User: What surface does this nanobody cover on its target, a co-chaperone DjlA N-terminal domain-containing protein from Lentisphaerota?

Target: MELADPKVIYADILIALANADDIVDPREREMLDGIFTQMGLGEETVAKLWLTPRTLDVAEALLKDITDARFKRCLLKDCYLLAYADEDIEPGESKFIKAMQGASGLDDDVVDAIGEWVETAVAQQRKAAELFE

Starting nanobody: DVQLVESGGGLVQPGGSLRLSCAASESVSVMYSMAWYRQGPGEQRELVAVIKLFDRIRYADSVKGRFTISRDNAKNMVYLLMSNLRPEDTAVYYCNRRNRDPWGQGTQVTVSS

Here is the predicted structure of the unmutated complex.
Amino acid sequence: MELADPKVIYADILIALANADDIVDPREREMLDGIFTQMGLGEETVAKLWLTPRTLDVAEALLKDITDARFKRCLLKDCYLLAYADEDIEPGESKFIKAMQGASGLDDDVVDAIGEWVETAVAQQRKAAELFE
Amino acid sequence: DVQLVESGGGLVQPGGSLRLSCAASESVSVMYSMAWYRQGPGEQRELVAVIKLFDRIRYADSVKGRFTISRDNAKNMVYLLMSNLRPEDTAVYYCNRRNRDPWGQGTQVTVSS
Repeated sequence: MELADPKVIYADILIALANADDIVDPREREMLDGIFTQMGLGEETVAKLWLTPRTLDVAEALLKDITDARFKRCLLKDCYLLAYADEDIEPGESKFIKAMQGASGLDDDVVDAIGEWVETAVAQQRKAAELFE
Repeated sequence: DVQLVESGGGLVQPGGSLRLSCAASESVSVMYSMAWYRQGPGEQRELVAVIKLFDRIRYADSVKGRFTISRDNAKNMVYLLMSNLRPEDTAVYYCNRRNRDPWGQGTQVTVSS
């Protein structure tokens, strides 16, 4: 029942990414809390998802079964942003994101465009911090 | 700031091979796009190859099948393996983060005709 809810599937995959190396960075947790709040997910639902994070294989299967291209594009964007949440990417996170790129089934030029957009957005955010903070 | 130092250039005969190296700080991991550019005598700087976020790769048409870009995250190195070199590949080669100032000194590649 709950696995059919797109918001729950989305959160499930992002939590799996955050747990790829078994220790969740506080900056990643804060980013995810913001995303889940904006999505309108209940605190009880989120707590349950954190208790049993999905493995990479399960996350791949979940994403492969999604046909909504908007869901896939937004998810990949948020995966990239989560990787930028701290200064270093962990090896498990890199492997996970590469698997999500493949499982998405998106055209290579779309995947590249999302990555270019995220790189630009992060660079602008960092420049704003340098100038205004 | 990221410091980028190009090396590995030299004189090579047509048809030869050369590997260029770009030494960088740890911040040039898979989270950053890194590129090789080249500038021939009297020419504008042109993109040769780019390795993008999570190792996605593109090449200029003029070098496809002959050049290979790669990186070694453990050593913070980016490489350009050049094969089947031609006189028109003669240029100063630069590595850079998406065409951003400042540029390094580059490394000269000369393919004798």

Model: It covers a mostly helical face, where a hydrophobic patch around the target's Tyr80, Ala83, Tyr84, Ile89 and Ile97 lies beside Lys98 and an acidic stretch from Asp108 to Glu119. Numbering is sequential along each chain, without an antibody scheme. All structures and outcomes here are computed, and none has been checked by experiment.

User: What does M31R/I57K do to the nanobody?

Model: It is predicted to be harmful. Met31 in CDR1 rests against the target's Ala83, Tyr84 and Ile89, while Ile57 in CDR2 has no lasting contact. A charge may suit that patch poorly, but the variant has no reliable pose and neither mutation is isolated.

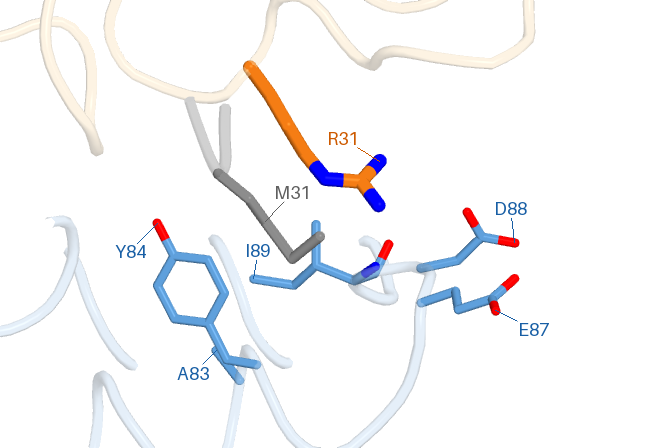
M31R (old side chain gray, new orange) overlaid on the parent's pose, near target Ala83, Tyr84 and Ile89 (blue). Throughout, dashed lines are the polar contacts of just the one model drawn; a bond that most other predictions lack is treated as absent in the text.

User: And M31R/K52R?

Model: Predicted binding is reduced. Lys52 in CDR2 forms salt bridges with the target's Asp112 and Glu116. Arginine keeps that charge, yet no dependable pose emerges, casting suspicion on the recurring M31R.

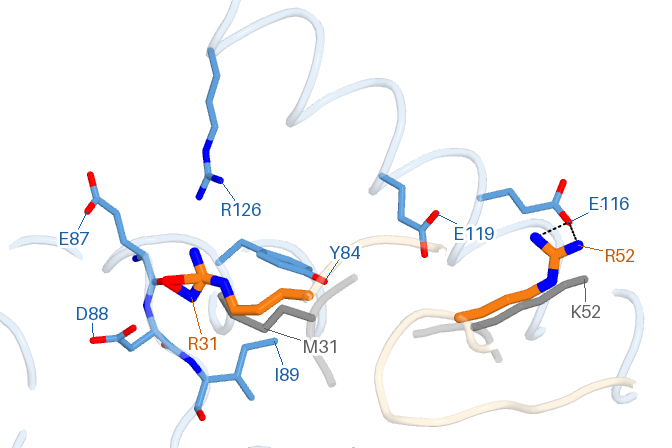
M31R/K52R with target residues including Tyr84, Ile89 and Glu116.

User: What about R98L?

Model: The modelled interaction gets weaker. Arg98 in CDR3 pairs with the target's Glu119, and leucine cannot form that salt bridge. This is a plausible cause, though the variant's placement is uncertain.

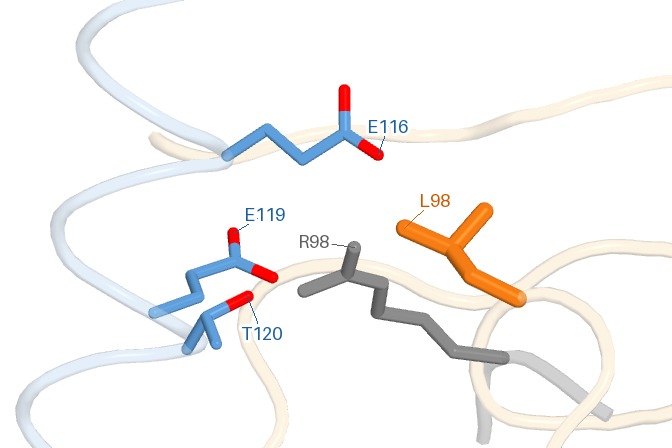
R98L near target Glu116, Glu119 and Thr120.

User: How does Y32W/F54Y fare?

Model: The pair is predicted to be harmful. Tyr32 in CDR1 hydrogen-bonds to the target's Arg126, and Phe54 in CDR2 nestles among Tyr80, Ile89, Ser94, Ile97 and Lys98. Burying a hydroxyl there could be costly, but without a trustworthy pose, the tryptophan remains equally suspect.

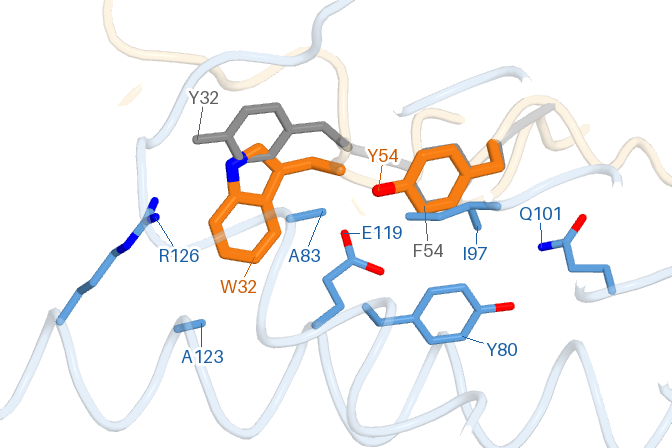
Y32W/F54Y with target Tyr80, Ile97, Glu119 and Arg126.

User: What happens with M31L?

Model: Predicted binding is improved, and this becomes the parent sequence, on which further variants are built. Leu31 keeps the packing against the target's Ala83 and Tyr84 and the backbone hydrogen bond to Tyr84, though it loses Ile89 in this model. A less flexible hydrophobic side chain may settle there more easily.

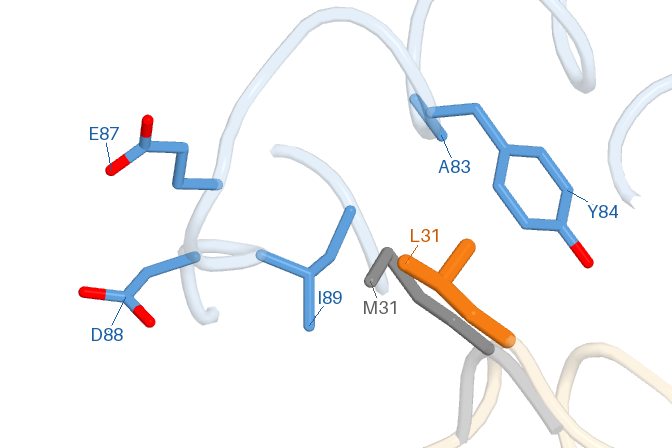
M31L beside target Ala83, Tyr84 and Ile89.

User: And K52Y/L53F/R58K, all in CDR2?

Model: The modelled interaction gets much weaker. Tyr52 trades a salt bridge with the target's Asp112 for a hydrogen bond to Glu116. Phe53 reaches Tyr80 and Tyr84 but gives up leucine's contact with Glu119, while Lys58 preserves the salt bridges to Asp109 and Asp112. The ring at 53 may be too bulky, though the mutations cannot be separated.

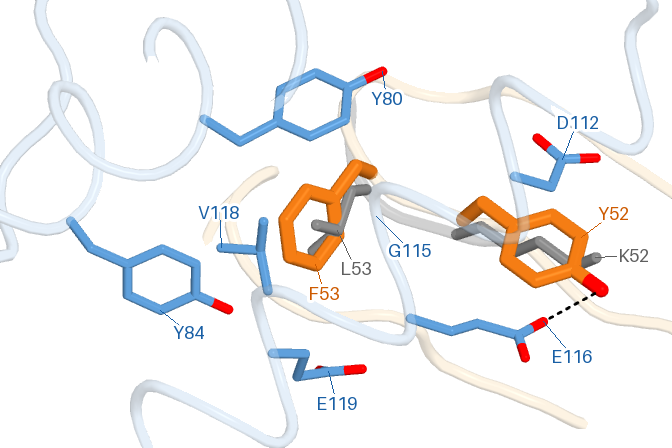
K52Y and L53F with target Tyr80, Tyr84, Asp112 and Glu116.

User: What does L53V do?

Model: It reduces predicted binding. Valine still touches the target's Gly115 and Glu119, but the neighboring Phe54 loses Ser94 and Lys98. The shorter side chain may support the loop less well.

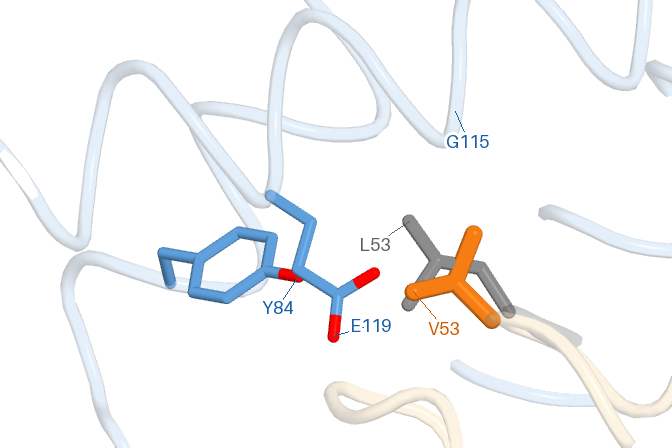
L53V near target Tyr84, Gly115 and Glu119.

User: What about D55Q?

Model: Predicted binding is sharply reduced. Asp55 in CDR2 forms a salt bridge with the target's Lys98. Neutral glutamine cannot, and the variant finds no convincing pose, suggesting that this pairing helps anchor the loop.

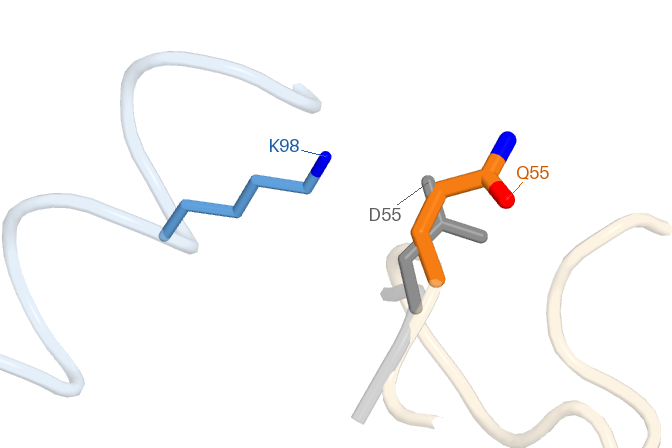
D55Q beside target Lys98.

User: How does L53I/D101G fare?

Model: It is predicted to be helpful, and both mutations enter the parent sequence. Ile53 retains the target's Gly115 and Glu119 and adds Tyr80, while the binder's Arg56 gains packing against Asp112. Position 101 in CDR3 has no stable contact either way. Better filling by isoleucine is plausible, but removing an acid near an acidic target might also contribute.

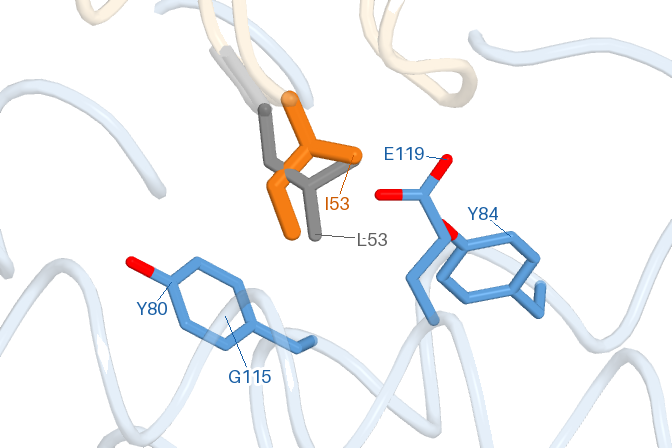
L53I with target Tyr80, Gly115 and Glu119.

User: And I53P/R56N/R98L?

Model: The modelled interaction becomes far weaker. Arg56 in CDR2 bridges to the target's Asp108 and Asp112, whereas Asn56 lies by Lys98 and Gln101 in a shifted pose. Pro53 leaves Gly115 and Glu119, Leu98 meets Asp108, and the binder's Leu31 loses its hydrogen bond to Tyr84. Both lost charge and a constrained backbone could be responsible.

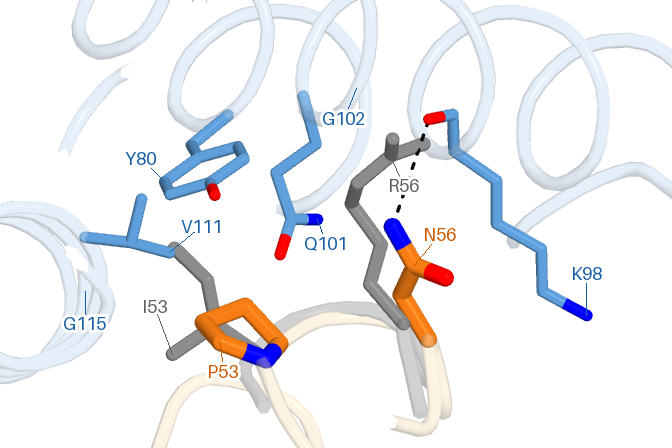
I53P and R56N, with the old binder overlaid on the new pose, near target Tyr80, Lys98 and Gln101.

User: What happens with L31I?

Model: Predicted binding is reduced. Ile31 keeps the hydrogen bond to the target's Tyr84 but exchanges Ala83 for Glu87, and the binder's Val30 loses Ile89. New contacts from Tyr32 do not compensate. Branching next to the backbone may fit less well here.

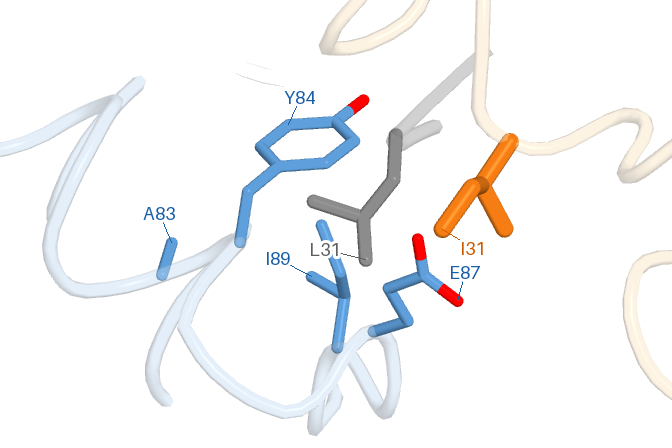
L31I among target Ala83, Tyr84, Glu87 and Ile89.

User: What about F54P/R98K?

Model: This is predicted to be very harmful. Proline removes the ring lying against the target's Tyr80, Ile89, Ser94 and Ile97, and no reliable pose remains. Arg98 only grazes Glu116 in this parent, so F54P is the likelier cause.

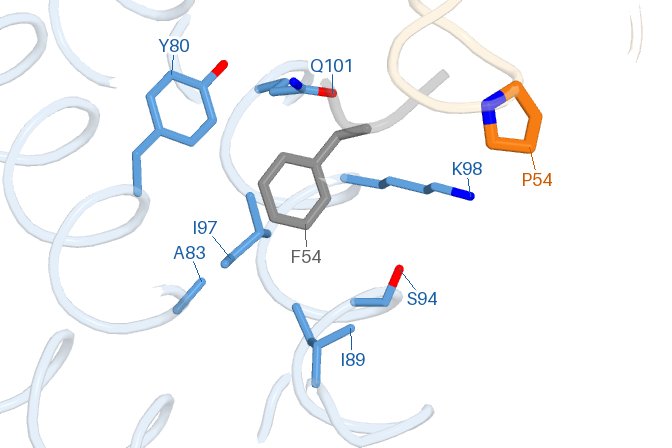
F54P overlaid on the parent's pose, with target Tyr80, Ile89, Ser94 and Ile97.

User: How does Y32N/K52L/R100G fare?

Model: The modelled interaction gets stronger, making this the parent sequence. Leu52 replaces salt bridges to the target's Asp112 and Glu116 with packing against them, and Phe54 gains Ala83. Position 32 is marginal before and after, and Gly100 in CDR3 drops a faint contact with Ala123. Lysine's charge appears dispensable, though no single mutation can take the credit.

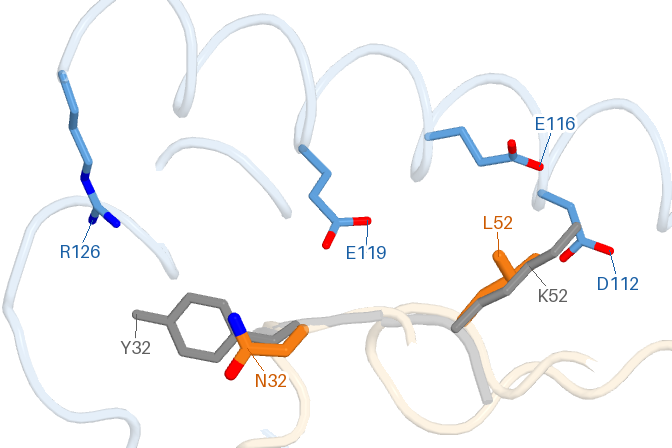
Y32N and K52L with target Asp112, Glu116, Glu119 and Arg126.

User: And L31F/R58P/R98I?

Model: Predicted binding is greatly reduced. Phe31 spreads toward the target's Glu87 and Asp88, losing Ala83 and the hydrogen bond to Tyr84. Pro58 forfeits the salt bridges to Asp109 and Asp112, while Ile98 lies against Glu116 and Glu119. The binder's Ile53 also loses Tyr80 and Gly115, so several causes are possible.

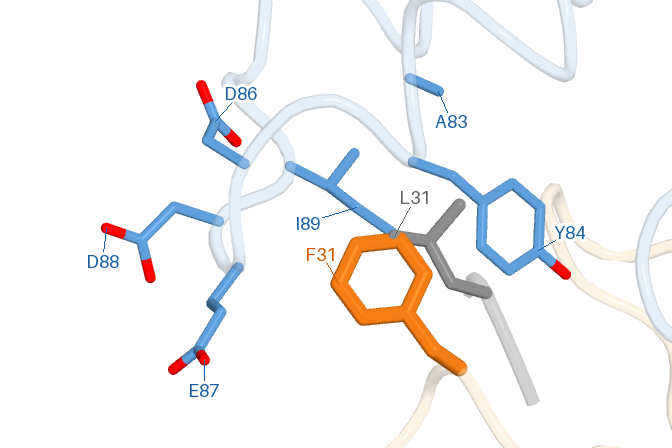
L31F near target Tyr84, Glu87, Asp88 and Ile89.

User: What does L31W/R98K do?

Model: It makes the modelled interaction much weaker. Trp31 keeps leucine's contacts and adds the target's Glu87, Asp88 and Ile89, and Lys98 gains a salt bridge to Glu116. However, the binder's Phe54 loses Ala83 and the target's Lys98. The bulky ring may unseat Phe54, which would explain why extra contacts do not help.

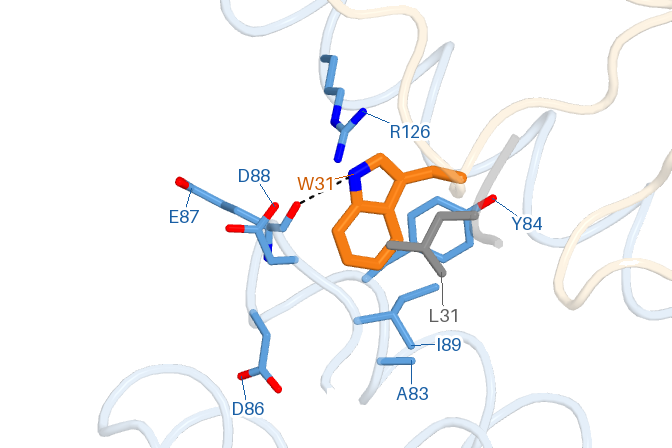
L31W with target Ala83, Tyr84, Glu87, Asp88 and Ile89.

User: What about V28I/L52Y/G100S?

Model: Predicted binding is essentially unchanged, and the parent sequence stays. Tyr52 lies against the target's Asp112 and Glu116 as leucine does, although Phe54 loses Ala83. Positions 28 in CDR1 and 100 make no lasting contact. Position 52 seems to have room for a ring.

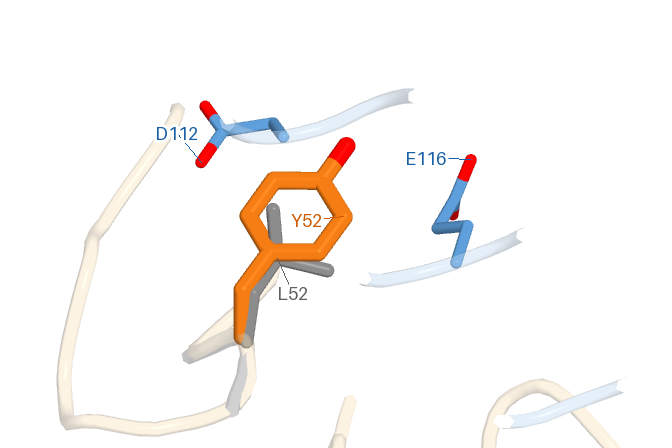
L52Y beside target Asp112 and Glu116.

User: And L52Y/D55E?

Model: That combination is predicted to be strongly harmful. Glu55 keeps the salt bridge to the target's Lys98, and Tyr52 adds a hydrogen bond to Glu116, but Leu31 loses Tyr84 and Ile53 loses Tyr80. Since Tyr52 is tolerated in the previous variant, the longer acid probably displaces the binder.

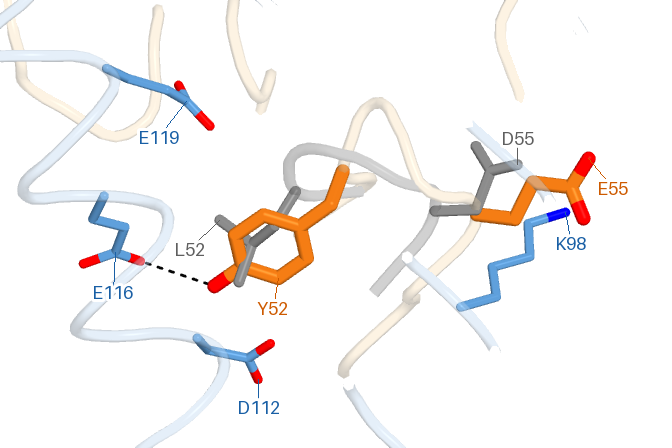
L52Y/D55E with target Lys98, Asp112, Glu116 and Glu119.

User: Which design comes out best?

Model: The one carrying M31L/Y32N/K52L/L53I/R100G/D101G. Its predicted binding is far better than the starting nanobody's, with moderate confidence in the interface.

Final nanobody: DVQLVESGGGLVQPGGSLRLSCAASESVSVLNSMAWYRQGPGEQRELVAVILIFDRIRYADSVKGRFTISRDNAKNMVYLLMSNLRPEDTAVYYCNRRNGGPWGQGTQVTVSS

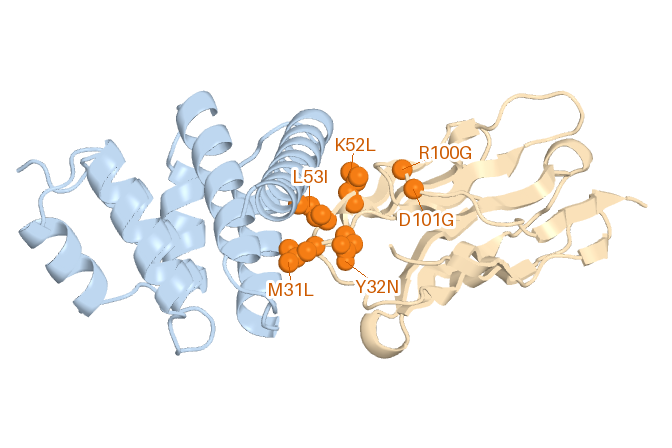
The final complex, with the target pale blue, the binder pale orange and side chains differing from the start as orange spheres.

User: So what does this target want from a binder?

Model: The predictions favor a snug hydrophobic core flanked by matched charges. On the binder, that means Phe54 in the patch around the target's Tyr80, Ile89 and Ile97, Leu31 against Ala83 and Tyr84, and Ile53 against Tyr80 and Gly115. Position 52 accepts leucine or tyrosine over Asp112 and Glu116, while Ser33, never varied, hydrogen-bonds to Glu119.

Around this core, the models favor a short acid at 55 for the target's Lys98, and arginines at 56 and 58 for Asp108, Asp109 and Asp112, although those arginines are only changed alongside other mutations.

They disfavor isoleucine at 31, valine at 53, glutamine or probably glutamate at 55, and, at least in the starting design, leucine at 98. Combined mutations also argue, less firmly, against arginine or large rings at 31, phenylalanine at 53, tyrosine at 54 and prolines in CDR2. Added contacts appear to be of little value when they disturb the core.